# Substitutions in a minibinder against a bacterial cupin

The target is a bacterial cupin domain-containing protein.

Target sequence: MLGRVRSRGERHLPRRKRAGAGCGATSERSEIALDRLPFVKASDVVGEERIPKRVSKLLLSPKNMGTKGASMGLNVTAVGSMIPDHVHEDSEELMFIISGRARLVIEGMGEWEVGPDTAIYSPLGKKHRLENIGDEPLKLVWCYTPPLPAHY

Starting binder sequence: MSKAERLDEIEAEIDPVDDELDEAAEELARTSDSEEAARLRARIAELREELLELVQQRDDVLFGSGD

The two are predicted to dock like this:
């Protein structure tokens, strides 16, 4: 709903004056009225089962949220399985490992073992893969900028 | 053989490897004995190598020059 109706129990007037507000939260809030909440819980998204065995969830995209320059999702790769070699000519891929342990392989650059709290950059035009080398599911967030064609 | 048919054949070879990986991983998760855990980890590593070979064949079809 674009012109979101003001709930009577929730008073959010456009306040031009911040009298007495000394907190550090002075940033302006979005003026965009949203028909849906500006967040997605991954457990609410039906994932796509892939081969080799992994589940991929597109969480934020132009199609489902109106993002302009990026898409974001979650991948959970089964023990011993992998995100196979792939290459992107027109979109950079960023990843962040939430849990698990992986071997990252980037064509022409090398191989590395990576674990939680690791951000990964996959350069344009280079094949890359992630093998789950741990004892538990490999869980990571992925982002493309710009979104892949299928994300529109 | 079409590209799609070749992919289907390779993925059918991947399925039993994935299934055995799942079984080994489930067993590892409920194993407390250190020697049994080591055997399961070694088996998982073996299966992962087999999976990688199949995945590379699949990727050759997907990303190689298909005539």
């Amino acid at each position: 709903m674009l012109g979101r109706v003001r709930s009577r129990g929730e008073r959010h007037l456009p306040r031009r004056k911040r009298a007495g507000a000394g907190c550090g939260a002075t940033s302006e809030r979005s003026e965009i009225a949203l028909d849906r909440l500006p967040f997605v819980k991954a457990s609410d998204v039906v994932g796509e089962e892939r081969i080799p065995k992994r589940v991929s969830k597109l969480l934020l995209s132009p199609k489902n949220m109106g993002t302009k320059g990026a898409s974001m999702g979650l991948n959970v790769t089964a023990v011993g399985s992998m995100i196979p070699d792939h290459v992107h000519e027109d979109s950079e891929e960023l990843m962040f490992i939430i849990s698990g342990r992986a071997r990252l392989v980037i064509e022409g650059m090398g191989e590395w073992e990576v674990g939680p709290d690791t951000a990964i950059y996959s350069p344009l035009g280079k094949k890359h893969r992630l093998e789950n080398i741990g004892d538990e599911p490999l869980k990571l967030v992925w982002c493309y900028t710009p979104p892949l064609p299928a994300h529109y | 053989m079409s590209k799609a048919e070749r992919l289907d054949e390779i993925e059918a070879e991947i399925d039993p490897v994935d299934d055995e990986l799942d079984e080994a991983a489930e067993e590892l998760a409920r194993t407390s004995d250190s020697e049994e855990a080591a055997r399961l980890r070694a088996r998982i590593a073996e299966l992962r190598e087999e999976l990688l070979e199949l995945v590379q064949q699949r990727d050759d079809v997907l990303f190689g020059s298909g005539d």

All structures and outcomes here are computed predictions, and none has been tested in the laboratory.

## Trial 1

Problem: Against the template (the best design so far, initially the starting binder), sort E11L+I14Q+F63L by predicted binding: stronger, weaker or unchanged.

Solution: Predicted weaker, so the template stays. In the binder's first helix, Gln14 still packs on target Ile51, but Leu11 loses that contact. In the second helix, Leu63 gives up Phe63's contact with target Asp85. The binder shifts, breaking its Arg41 salt bridge to target Asp135. No single substitution can be blamed.

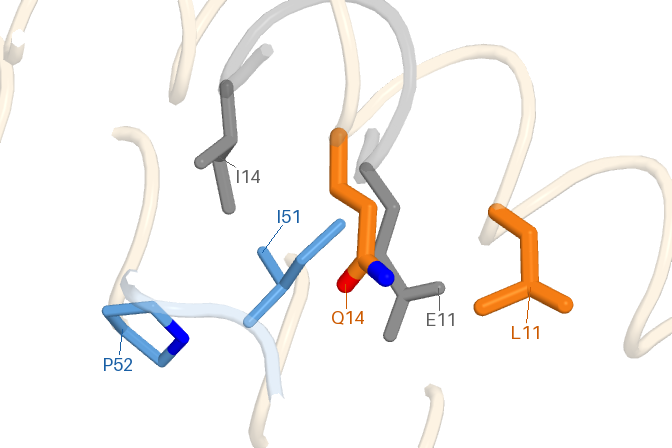
I14Q and E11L beside target Ile51 and Pro52, with old side chains gray, new ones orange and target residues blue. The close-ups each come from a single predicted structure, whose polar contacts are dashed; the text counts only contacts that most of the models share.

## Trial 2

Problem: P16A would impair predicted recognition of the target. True?

Solution: Not true; predicted recognition improves, and P16A enters the template. Neither side chain steadily touches the target, but binder Arg58 gains a hydrogen bond to the backbone of target Ile51. Proline disrupts helices, so alanine may let the first helix sit better.

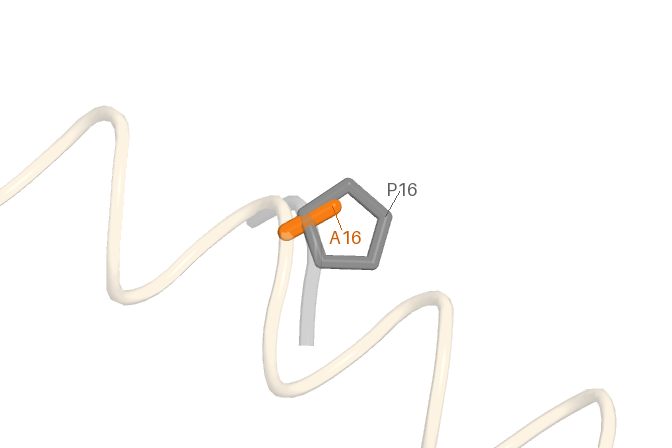
P16A, with no target residue near enough to draw.

## Trial 3

Problem: Does D67F make the modelled binder–target association less stable?

Solution: Yes, much less stable in the model. The binder's terminal Asp67 has no steady target contact, yet with phenylalanine there the binder cannot be placed reliably. The contacts do not explain this.

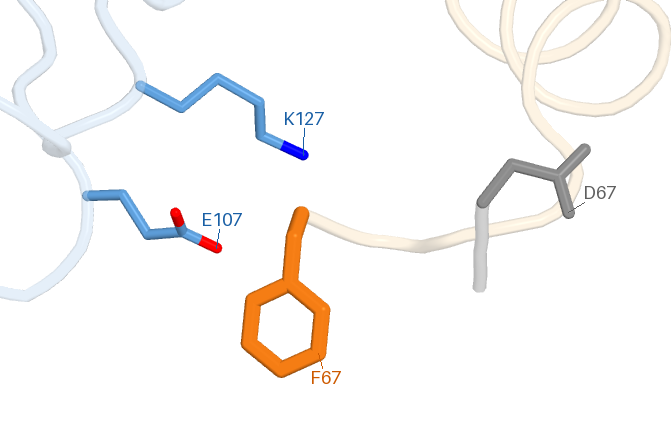
D67F overlaid on the earlier pose, near target Glu107 and Lys127.

## Trial 4

Problem: Is D19Y likely to harm predicted binding?

Solution: Yes, likely harmful. Asp19, in the binder's first helix, only grazes target Lys53, and tyrosine finds no lasting partner. Binder Glu11 also leaves target Ile51. A negative charge near the lysine may help even without close contact.

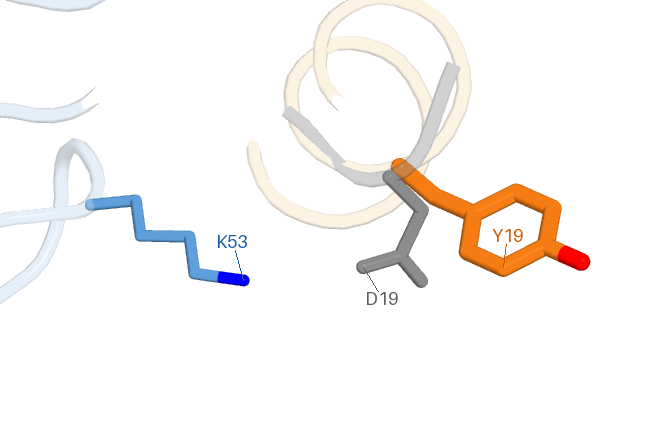
D19Y beside target Lys53.

## Trial 5

Problem: Sort A25L+L51A+R58Y by predicted binding: stronger, weaker or unchanged.

Solution: Predicted much weaker, with no dependable binding position. In the template, Ala25 rests on target Val79, Leu51 nestles against target Pro52, Ser81 and Met82, and Arg58 bonds to the target backbone. Crowding, lost packing or a lost hydrogen bond could each contribute.

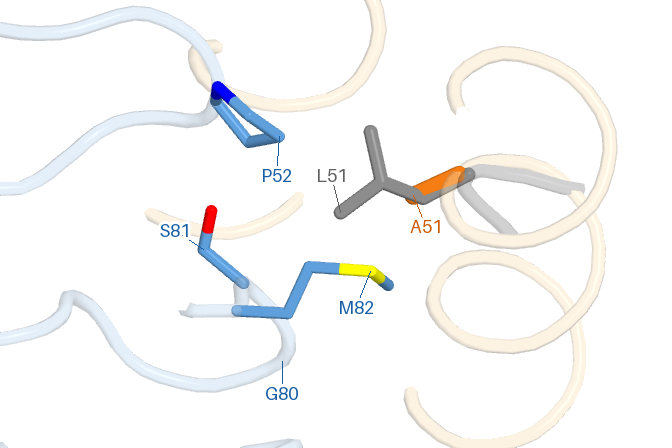
L51A overlaid on the earlier pose, with target Pro52, Gly80, Ser81 and Met82.

## Trial 6

Problem: L51S would impair predicted recognition of the target. True?

Solution: True, predicted recognition is severely impaired. Serine keeps none of the leucine's contacts with target Pro52, Ser81 and Met82, and the binder adopts a different pose. This lone substitution suggests that the second helix needs a nonpolar anchor here, which small, polar serine cannot supply.

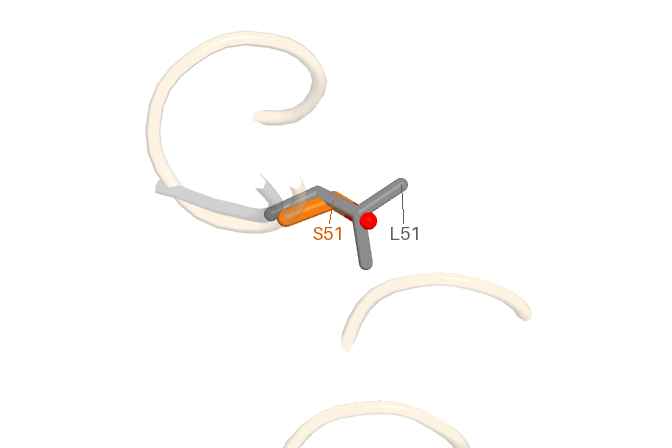
L51S with the old and new binders superposed and no target residue in drawing range.

## Trial 7

Problem: Does L28R+R41F+R48W make the modelled association less stable?

Solution: Yes, it is predicted to be far less stable, and the pose becomes uncertain. Template Leu28 and Arg41 both meet target Asp135, the arginine through a salt bridge that phenylalanine cannot form. Binder Arg48 lies against target Gly80 and Ile133. Tryptophan removes a like charge near target Arg103, but its rigid ring may fit poorly.

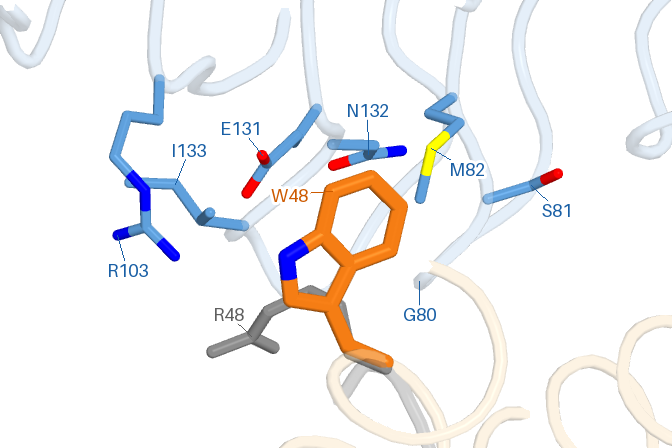
R48W overlaid on the earlier pose, among target residues including Gly80, Arg103 and Ile133.

## Trial 8

Problem: Is I14M+D18S+E20K likely to harm predicted binding?

Solution: Yes, likely harmful. Binder Met14 keeps target Ile51 but loses Pro52. Binder Asp18 hydrogen-bonds to target Ser81 and the Lys53 backbone, whereas serine merely brushes Ile51 and Lys53. Position 20 stays out of steady contact. The binder shifts, and a new salt bridge from its Arg48 to target Glu131 apparently does not compensate.

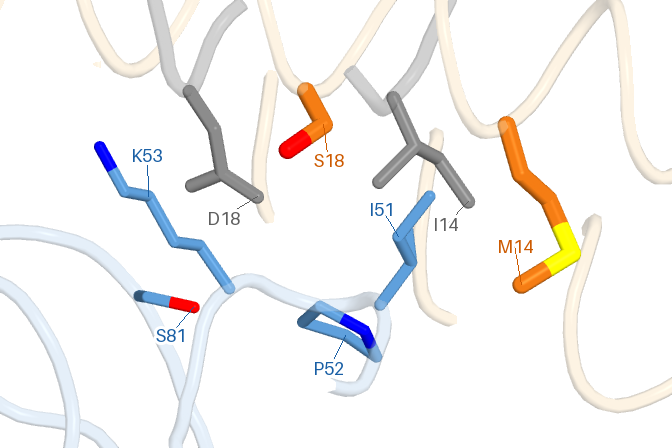
D18S and I14M with target Ile51, Pro52, Lys53 and Ser81.

## Trial 9

Problem: Sort L52R by predicted binding: stronger, weaker or unchanged.

Solution: Predicted much weaker, with no trustworthy pose. Leu52, in the binder's second helix, packs against target Met82 and Arg129. Arginine probably spoils that nonpolar contact while bringing positive charge toward another arginine.

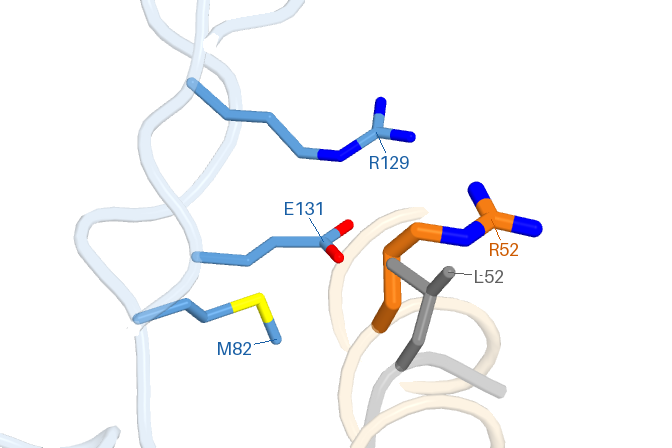
L52R with target Met82, Arg129 and Glu131.

## Trial 10

Problem: R41L+I44A+L51Y would impair predicted recognition of the target. True?

Solution: True, predicted recognition suffers greatly, and the binder's placement is unresolved. These second-helix substitutions remove the charge paired with target Asp135, shorten the side chain touching target Val79, and enlarge the one against target Pro52, Ser81 and Met82. Their effects cannot be separated.

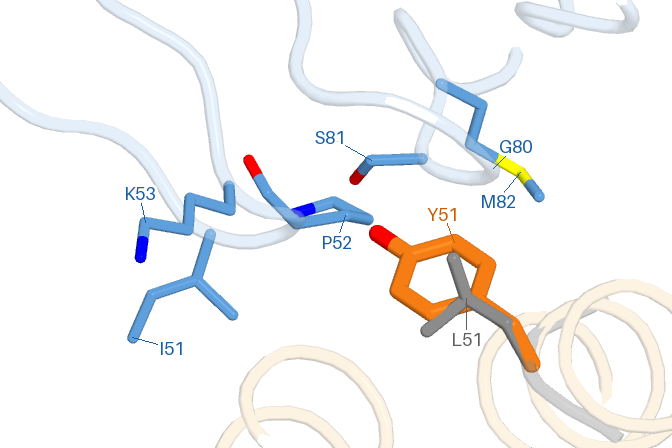
L51Y overlaid on the earlier pose, near target residues including Pro52, Ser81 and Met82.

## Trial 11

Problem: Does E11H+I14S+D18E make the modelled association less stable?

Solution: Yes, predicted stability falls sharply, leaving no reliable pose. Template Glu11 and Ile14 cover target Ile51, and serine offers little nonpolar surface for that job. Glutamate keeps the charge of binder Asp18 but may overreach its hydrogen-bond partners. Either change, or the histidine, could be responsible.

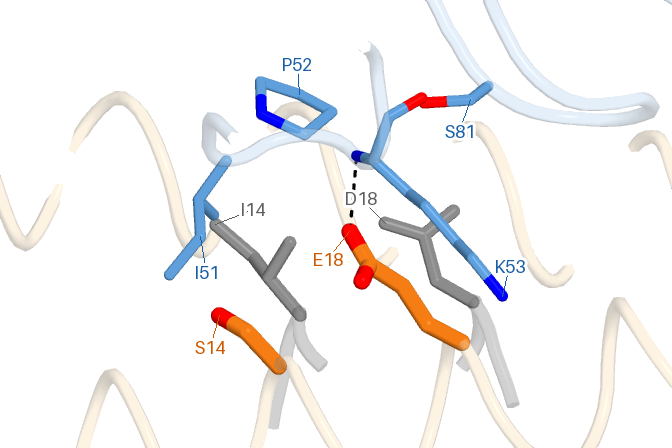
D18E and I14S with target Ile51, Pro52, Lys53 and Ser81.

## Trial 12

Problem: Is I14F+D22M+R48Y likely to harm predicted binding?

Solution: Yes, likely very harmful, with no convincing pose. Methionine cannot reproduce the salt bridge from binder Asp22 to target Lys53. Aromatic rings may also crowd the places where binder Ile14 meets target Ile51 and Pro52, and binder Arg48 meets target Gly80 and Ile133.

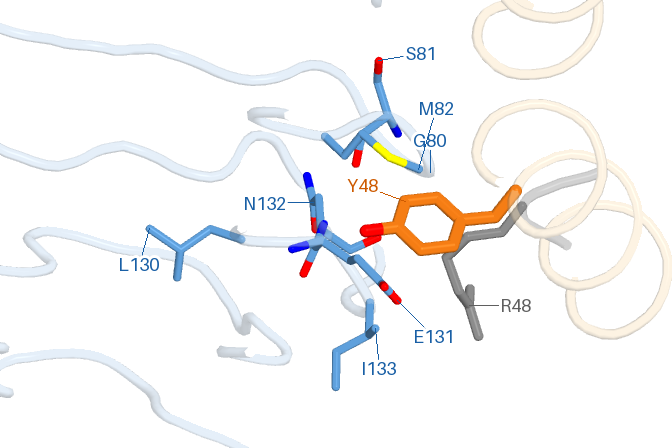
R48Y overlaid on the earlier pose, near target residues including Gly80, Glu131 and Ile133.

## Trial 13

Problem: Sort D18A by predicted binding: stronger, weaker or unchanged.

Solution: Predicted much weaker, and the binder finds no settled position. An alanine side chain cannot make the aspartate's hydrogen bonds to target Ser81 and the Lys53 backbone. This isolates binder Asp18 as important, and the earlier serine and glutamate variants are consistent with a need for both its polarity and its length.

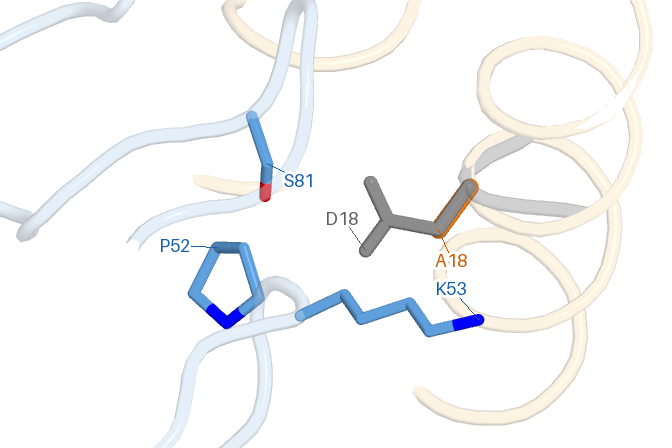
D18A overlaid on the earlier pose, with target Pro52, Lys53 and Ser81.

## Trial 14

Problem: I14G+D22N+L51Y would impair predicted recognition of the target. True?

Solution: True, predicted recognition is badly impaired, and the pose is in doubt. Glycine removes the side chain covering target Ile51 and Pro52, asparagine drops the charge facing target Lys53, and tyrosine may be too bulky beside target Met82. None is tested alone.

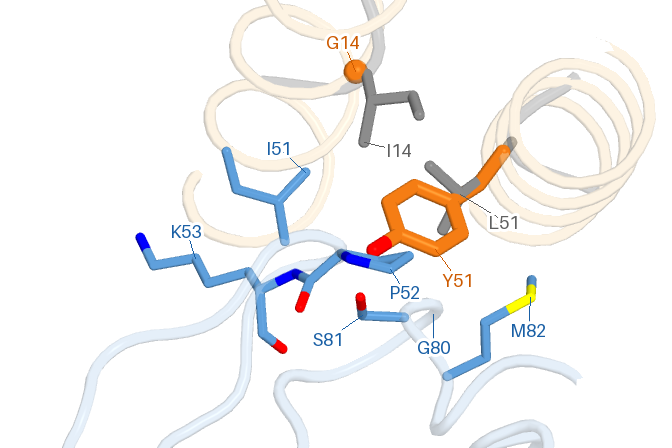
L51Y and I14G overlaid on the earlier pose, near target residues including Ile51, Pro52 and Met82.

## Trial 15

Problem: Does D59M make the modelled association less stable?

Solution: Yes, far less stable in the model, with no secure placement. Asp59, in the binder's second helix, sits near target Asp85, so removing its charge might seem to relieve repulsion. The contacts leave this result unexplained.

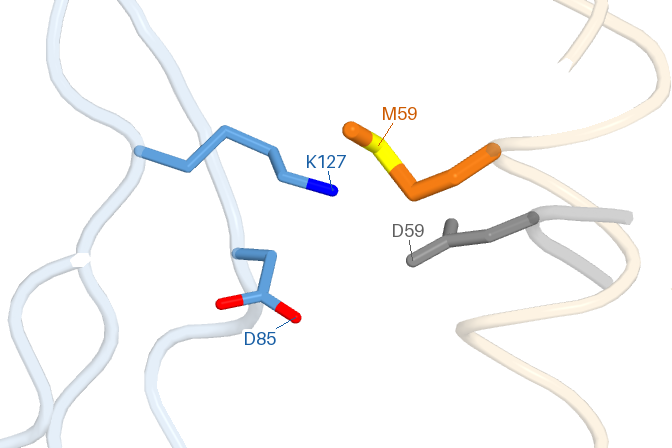
D59M with target Asp85 and Lys127.

## Trial 16

Problem: Is D15A+A37R+G66L likely to harm predicted binding?

Solution: No, likely beneficial, and all three join the template. Binder Arg37 reaches target Asp135, which alanine did not, adding a salt bridge beside that of binder Arg41. Ala15 gives up the aspartate's contact with target Ile51, and loop position 66 still has no steady partner. Packing by binder Glu11, Arg41 and Ile44 also lapses. The new bridge is a plausible cause of the gain, but is not isolated.

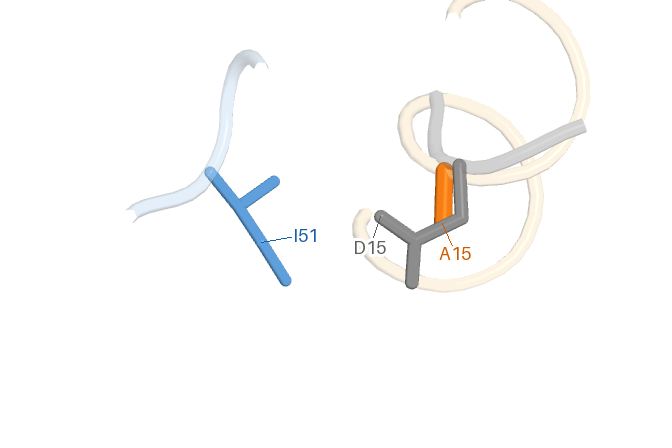
D15A beside target Ile51.

## Trial 17

Problem: Sort L21I by predicted binding: stronger, weaker or unchanged.

Solution: Predicted much weaker, so the template stays. Isoleucine still touches target Gly80, while binder Leu28 leaves target Asp135 and binder Arg48 gains a salt bridge to target Glu131. Branching near the backbone may suit the first helix less well, though the contacts hardly explain so large a drop.

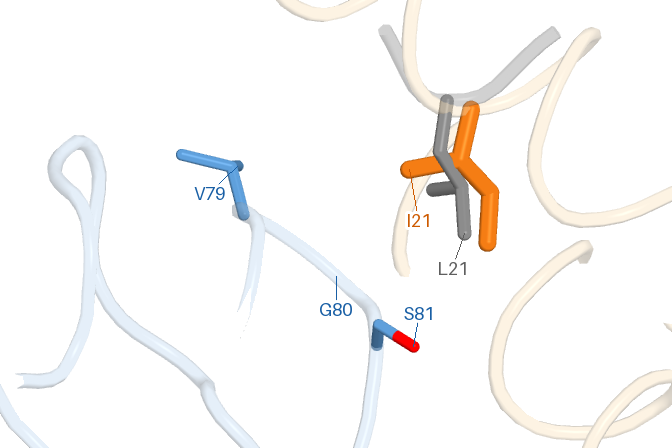
L21I with target Val79, Gly80 and Ser81.

## What the target wants from a binder

The best design carries D15A+P16A+A37R+G66L. It has a confidently modelled interface and is predicted to bind far better than the starting binder.

Final binder sequence: MSKAERLDEIEAEIAAVDDELDEAAEELARTSDSEERARLRARIAELREELLELVQQRDDVLFGSLD

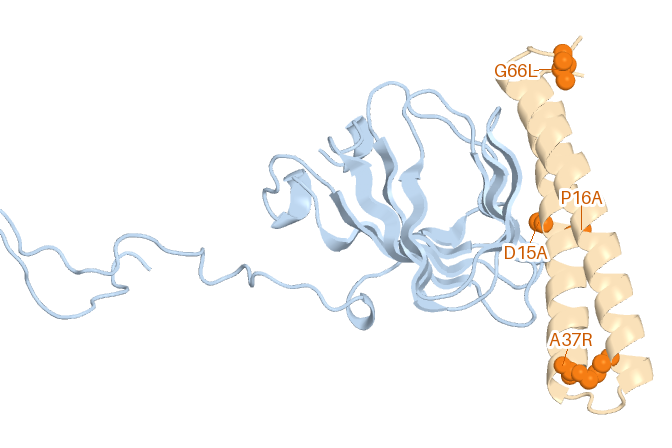
The final complex, with the target pale blue, the binder pale orange and side chains changed from the start as orange spheres.

The predictions favor leucines at binder positions 21, 51 and 52, against the target's Gly80–Met82 stretch, and Asp18 to hydrogen-bond with target Ser81 and the Lys53 backbone. Single substitutions support each of these, and also favor keeping the binder's Asp19, Asp59 and Asp67, for less clear reasons.

Evidence from combined substitutions is less direct. It favors binder Ile14 against target Ile51 and Pro52, an acidic residue at 22 facing target Lys53, and arginines at 37 and 41 facing target Asp135.

The predictions argue against proline at binder position 16, small or aromatic replacements for the binder's Leu51, and positive charge at 52. Nor do they reward removing a like charge for its own sake: every variant that does so at binder position 48 or 59 fares far worse.